How do you grip a surface made largely of loops and crowded with lysine and arginine? Their long, flexible side chains offer both a positive tip and a greasy stem, and any charge that a binder buries against them must first give up its water. That is the problem posed by this site on an acyltransferase from Verrucomicrobiota. Every structure and every effect on binding here comes from computation, with nothing measured.

The target sequence is: MSNVKADRHVKGDWWPHPIPPNVKFGEGFYCESAQIFRHLRSTKRRAVVIGDHVSCYAGCSFSVGENGQCTIGDFTLLNGALIMAEDKIDGRR

The starting binder, an antibody Fv, is: VH: EVQLQQSGAELVRPGALVKLSCKASGFSITTYFIHWVKQRPEQGLELIGWILAAKNKTIYDPKFQDKASITADTSSNTAYLQLSSLTSEDTAVYYCAREYQDVFDYWGQGTTLTVSS VL: DIKMTQSPSSMSASLGESVTITCKASRDIDGELSWYQQKPWKSPKTLIYYRHNLEDGVPSRFSGSGSGQDYSLTISSLESDDTATYYCLQNYDELNTFGSGTKLELK

H: and L: mark the binder's heavy and light chains, and residues without a prefix belong to the target. Numbering runs sequentially along each chain. Each variant is built on the incumbent, the best design so far, and compared with it.

## Glutamine at H:57

Does H:K57Q strengthen the binder's hold on the target? No, predicted binding gets weaker. In CDR-H2, glutamine rests against Thr43 just as lysine does. Elsewhere, H:Asp102 loses its salt bridge to Lys24, while H:Gln101 gains packing there. These shifts offer no clear explanation, and the starting design remains the incumbent.

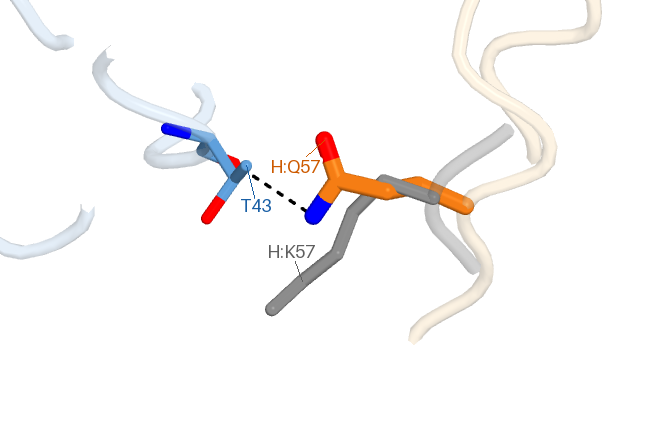
H:K57Q is shown beside Thr43, with the old side chain gray, the new one orange and the target's residues blue. These views use one predicted model apiece and draw its polar contacts as dashes; some don't hold up in repeat predictions, and the text doesn't count them.

## A shorter amide and a new ring

Is H:Q101N, together with L:G31Y, bad news for binding? By prediction it is neither good nor bad. H:Gln101, in CDR-H3, hydrogen bonds to Arg8 and to the backbone of Phe25, and also packs against Phe25. The shorter asparagine keeps both Phe25 contacts but lets go of Arg8. Neither glycine nor tyrosine at L:31 touches the target consistently. The incumbent stays.

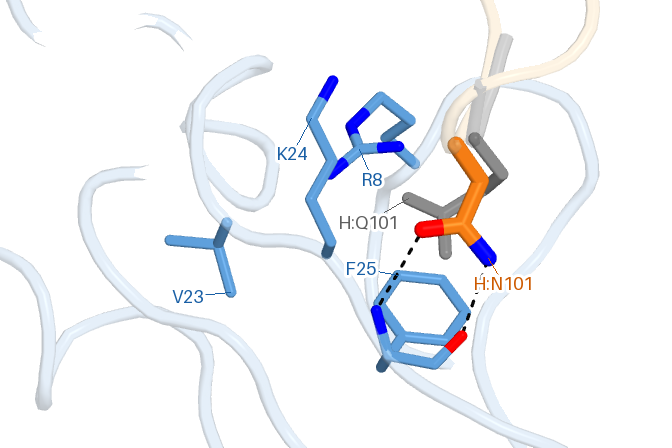
H:Q101N is shown with Arg8, Val23, Lys24 and Phe25.

## An acid at H:101

Would you expect H:Q101E to loosen the hold? It does, in the model. Glutamate keeps the Phe25 contacts and turns the hydrogen bond with Arg8 into a salt bridge, which looks attractive on paper. Perhaps the bridge fails to repay the cost of stripping water from a carboxylate. We keep glutamine.

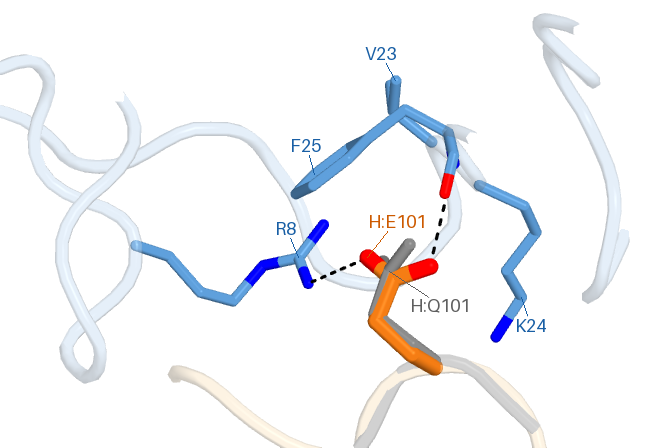
H:Q101E is shown with Arg8, Val23, Lys24 and Phe25.

## Changes in CDR-H2 and CDR-H3

Do H:W50V, H:Q101M and H:D102Y give the target a stronger partner? No, they give a far weaker predicted one, with no reliable bound arrangement. In the incumbent, H:Trp50 lies against Arg45, H:Gln101 makes its hydrogen bonds, and H:Asp102 forms salt bridges with Lys24, Arg45 and Arg46. The new side chains give up much of that chemistry at once, so we cannot blame any single one. All are discarded.

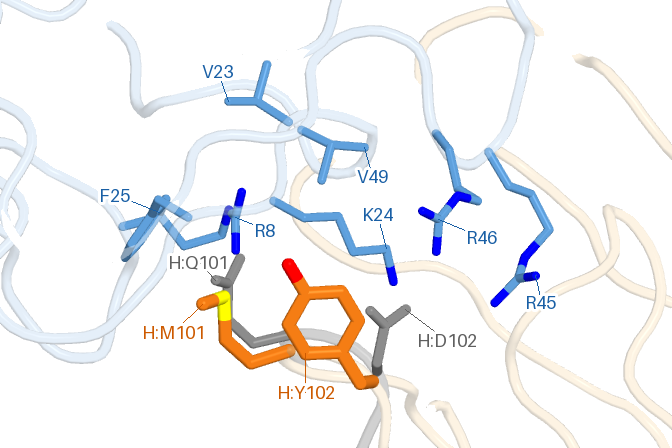
H:D102Y and H:Q101M are shown with target residues including Arg8, Lys24, Phe25, Arg45 and Arg46.

## Histidine, serine and leucine

Do H:K57H, H:D102S and L:Y92L strengthen the hold? Yes, predicted binding improves. Histidine keeps the contact with Thr43, and leucine, like tyrosine, only grazes Arg45 and Arg46. Serine gives up three salt bridges, yet still packs against Lys24 and makes a hydrogen bond to Arg46. Meanwhile, H:Glu99 gains packing on Arg45, and H:Gln101 on Lys24.

A small neutral side chain may be cheaper to bury at H:102, although the credit cannot be divided among the three substitutions. This variant becomes the incumbent.

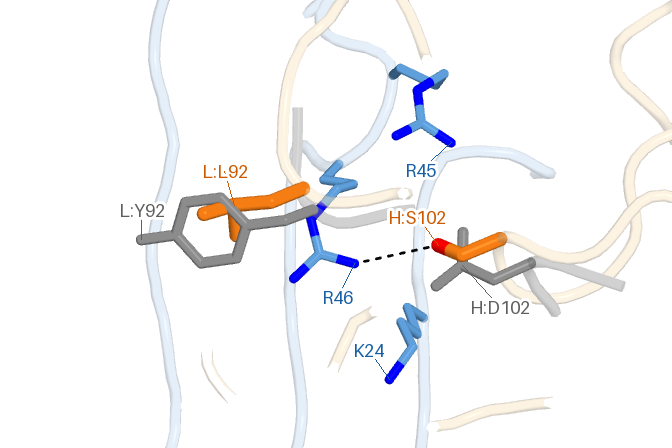
H:D102S and L:Y92L are shown with Lys24, Arg45 and Arg46.

## Across the heavy-chain loops

Are H:T30W, H:H57L and H:Q101R bad news? Yes, the prediction is far worse, and no convincing complex emerges. In the incumbent, H:Thr30 only brushes Pro21, H:His57 meets Thr43, and H:Gln101 sits by Arg8, Lys24 and Phe25. An arginine between two positive target residues could be repelled, but the bulky tryptophan or the leucine might also contribute. None is kept.

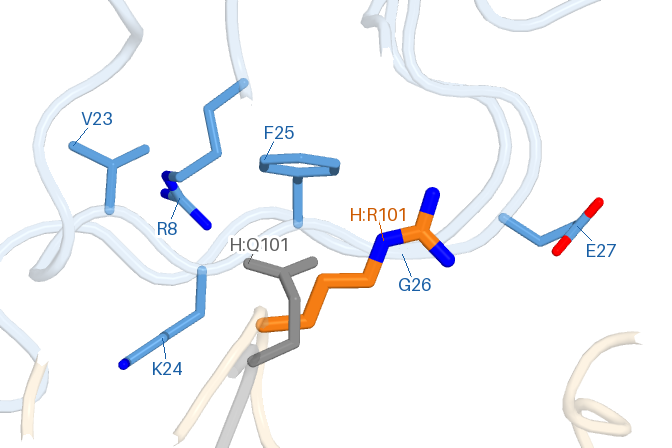
H:Q101R is shown with Arg8 and the stretch from Val23 to Glu27.

## Two aromatics and an acid

Would you expect H:Y32R, H:F33M and H:E99L to loosen the hold? They loosen it greatly in the prediction, leaving no trustworthy pose. In the incumbent, H:Tyr32 packs against Arg8 and hydrogen bonds to the Ala6 backbone, H:Phe33 spans Pro21, Asn22 and Arg45, and H:Glu99 pairs with Arg45. Losing an acid while adding a positive charge plausibly suits this basic site poorly. The incumbent stands.

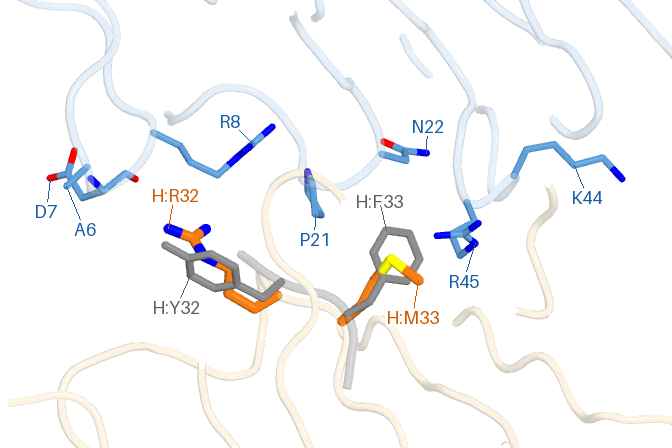
H:F33M and H:Y32R, laid onto the earlier design's pose, are shown with target residues including Ala6, Arg8, Pro21, Asn22 and Arg45.

## Alanine, arginine and lysine

Does the target find a stronger partner with H:T31A, H:Y100R and L:E32K? No, it finds a much weaker one, as modelled. Alanine still touches Pro18, as threonine does. Arginine loses the packing that H:Tyr100 has against Arg8 and finds no lasting replacement. Lysine at L:32 still lies against Arg46, but glutamate's salt bridges to Lys24 and Arg46 are gone.

New hydrogen bonds from CDR-L3 do not rescue the variant. Charge repulsion is a reasonable suspect, and we drop all three substitutions.

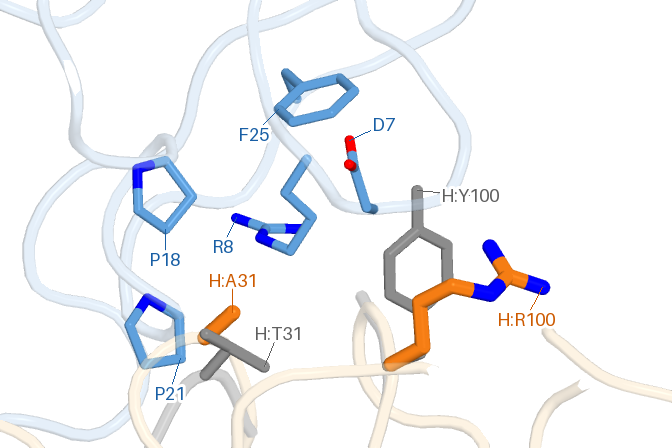
H:T31A and H:Y100R are shown with Asp7, Arg8, Pro18, Pro21 and Phe25.

## Leucine at H:99

Does H:E99L by itself strengthen binding? No, computed binding becomes far weaker. Leucine packs against Arg45 as glutamate does, but cannot form the salt bridge. H:Gln101 also loses its hydrogen bond to Arg8, while L:Asn96 gains one to Arg45. With just one substitution, we have good grounds to infer that Arg45 needs a countercharge here. Glutamate stays.

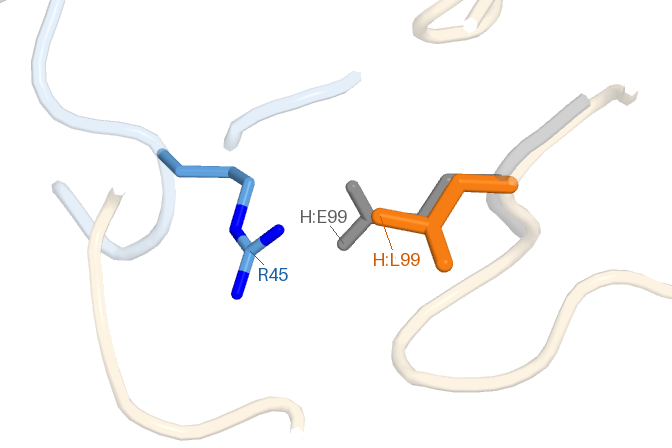
H:E99L is shown beside Arg45.

## Asparagine at H:101

Is H:Q101N on its own bad news? No, the prediction hardly moves. Asparagine retains the packing on Lys24 and the hydrogen bond to the Phe25 backbone, while giving up the Arg8 bond and the packing on Phe25. Those two contacts appear dispensable here, and either neutral amide serves. The incumbent keeps glutamine.

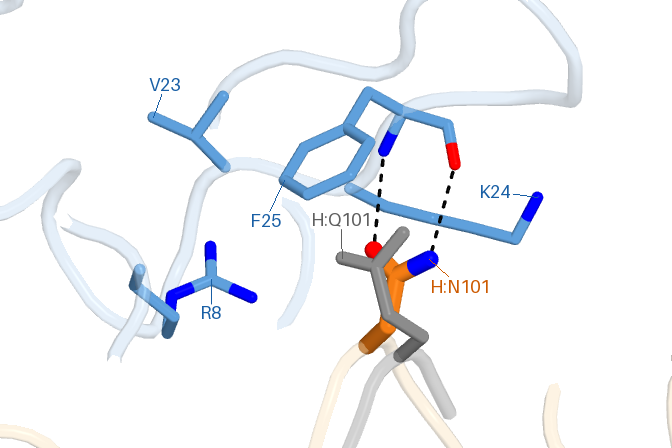
H:Q101N is shown among Arg8, Val23, Lys24 and Phe25.

## Phenylalanine and arginine

Would you expect H:L52F with L:E32R to loosen the hold? Yes, and the predicted loss is large. Phenylalanine extends leucine's contact with Pro21 to Asn22 and Thr43. Arginine at L:32, however, replaces the salt bridges to Lys24 and Arg46 with a positive charge close to Arg46. Both variants with a basic residue here fare very poorly, which suggests repulsion, though neither isolates it. We keep neither substitution.

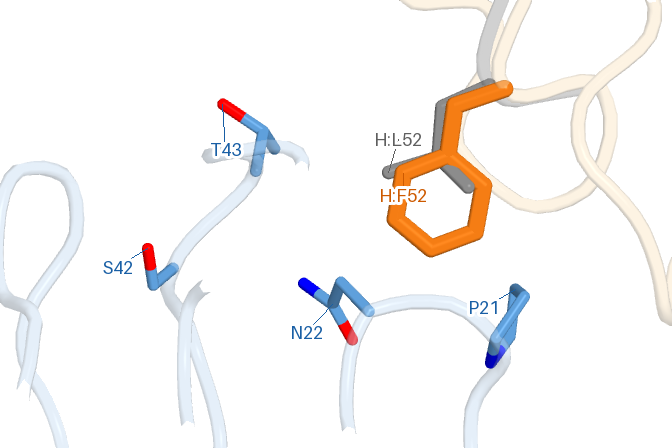
H:L52F is shown with Pro21, Asn22, Ser42 and Thr43.

## Aspartate at H:31

Does H:T31D give the target a stronger partner? Yes, the model favors it. In CDR-H1, aspartate packs against Pro18 just as threonine does, and neighboring H:Tyr32 actually loses its hydrogen bond to the Ala6 backbone. The contacts therefore do not explain the gain. Longer-range attraction to the positive site is one possibility. This variant is our new incumbent.

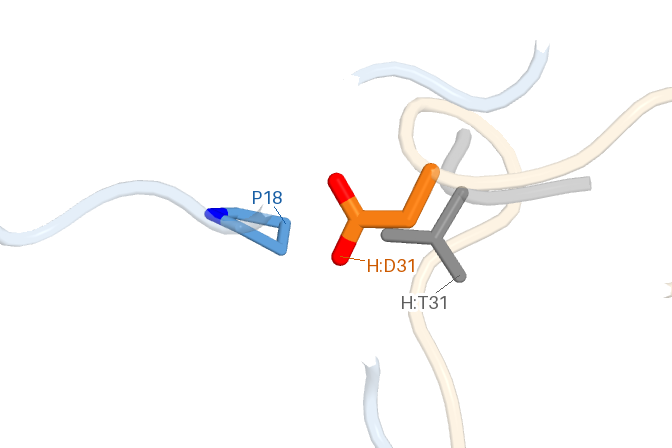
H:T31D is shown beside Pro18.

## Valine at H:33

Does H:F33V strengthen the hold? No, binding is predicted to weaken. Phenylalanine reaches Pro21, Asn22 and Arg45, whereas valine reaches only Arg45. H:Leu52 picks up Thr43, and CDR-L3 adds hydrogen bonds to Arg45, but apparently these do not compensate. Valine seems too short to cover the patch, so the incumbent stands.

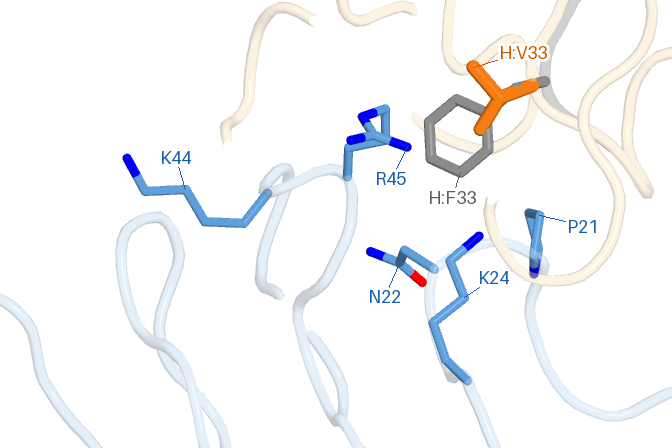
H:F33V is shown with Pro21, Asn22, Lys24, Lys44 and Arg45.

## Proline and methionine

Is H:Y32P with L:L92M bad news? Yes, very bad news for predicted binding. Proline abandons tyrosine's packing against Arg8 and merely skims Pro21, and H:Glu99 loses its packing on Arg45. Methionine remains as marginal to the interface as leucine. Proline is thus the likelier cause, perhaps also by distorting CDR-H1, but this pairing cannot prove it. Both are discarded.

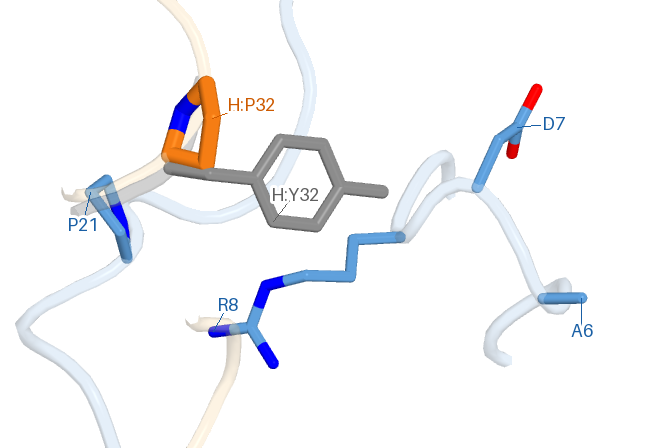
H:Y32P is shown with Ala6, Asp7, Arg8 and Pro21.

## Around the target's Arg45

Would you expect H:W50Q, H:E99Q and L:E94W to loosen the hold? They do so sharply in the model, which finds no dependable binding pose. All three original residues meet Arg45: H:Trp50 by packing, H:Glu99 by packing and a salt bridge, and L:Glu94 by packing and a hydrogen bond to its backbone. Changing them together probably dismantles the pocket around that arginine. The incumbent stays.

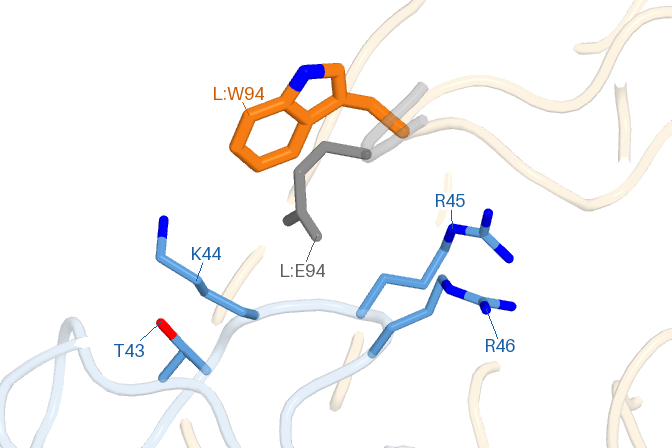
L:E94W is shown with Thr43, Lys44, Arg45 and Arg46.

## Isoleucine with asparagine

Do H:F33I and H:Q101N give the target a stronger partner? Yes, predicted binding is stronger. Isoleucine, one carbon larger than valine, keeps all of phenylalanine's partners: Pro21, Asn22 and Arg45. Asparagine releases Arg8, retains both Phe25 contacts and adds packing on Lys24. Elsewhere, H:Leu52 gains Thr43, and the L:Leu92 backbone hydrogen bonds to Arg46.

The earlier indifference to H:Q101N points toward isoleucine, but the background has changed and H:F33I is not tested alone. Both are carried forward.

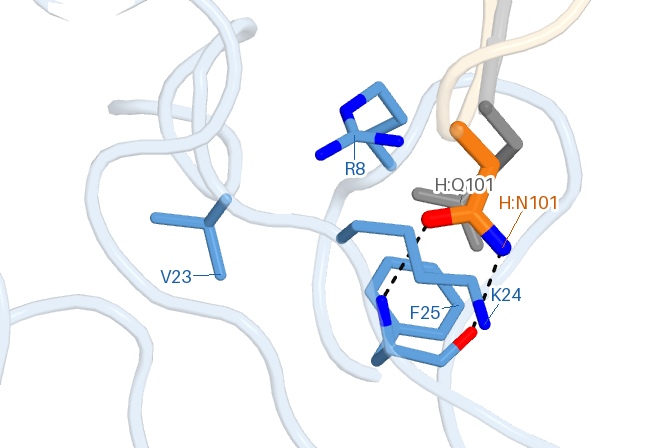
H:Q101N is shown alongside Arg8, Val23, Lys24 and Phe25.

## What this target wants

That variant is the best overall, with a confidently modelled interface and far better predicted binding than the start. It carries H:T31D, H:F33I, H:K57H, H:Q101N, H:D102S and L:Y92L.

Its sequence is: VH: EVQLQQSGAELVRPGALVKLSCKASGFSITDYIIHWVKQRPEQGLELIGWILAAKNHTIYDPKFQDKASITADTSSNTAYLQLSSLTSEDTAVYYCAREYNSVFDYWGQGTTLTVSS VL: DIKMTQSPSSMSASLGESVTITCKASRDIDGELSWYQQKPWKSPKTLIYYRHNLEDGVPSRFSGSGSGQDYSLTISSLESDDTATYYCLQNLDELNTFGSGTKLELK

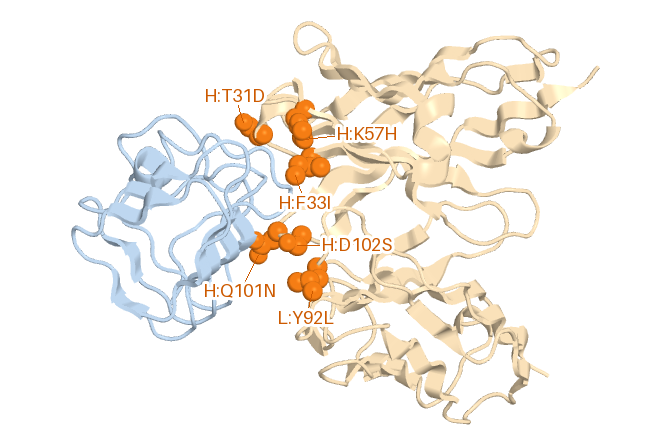
The whole final complex is shown with the target pale blue, the binder pale orange and the side chains that differ from the start as orange spheres.

The predictions favor a binder organized around Arg45 and Arg46. The clearest requirement is glutamate at H:99 to pair with Arg45, while H:Trp50 and L:Glu94 pack against that arginine and CDR-L3 supplies hydrogen bonds. An acid at L:32 appears to suit Lys24 and Arg46.

Around this center, they favor a hydrophobic side chain at H:33 long enough to reach Pro21 and Asn22, a neutral amide at H:101 for the Phe25 backbone, and aspartate at H:31. The tyrosines at H:32 and H:100 against Arg8, along with H:His57, H:Ser102 and L:Leu92, are supported only by variants with several substitutions.

They disfavor new positive charges facing the site, valine at H:33, glutamine in place of lysine at H:57, and stripping Arg45 of its partners. Nor do they reward acids everywhere: glutamate at H:101 weakens predicted binding despite its salt bridge, and the aspartate at H:102 can be given up.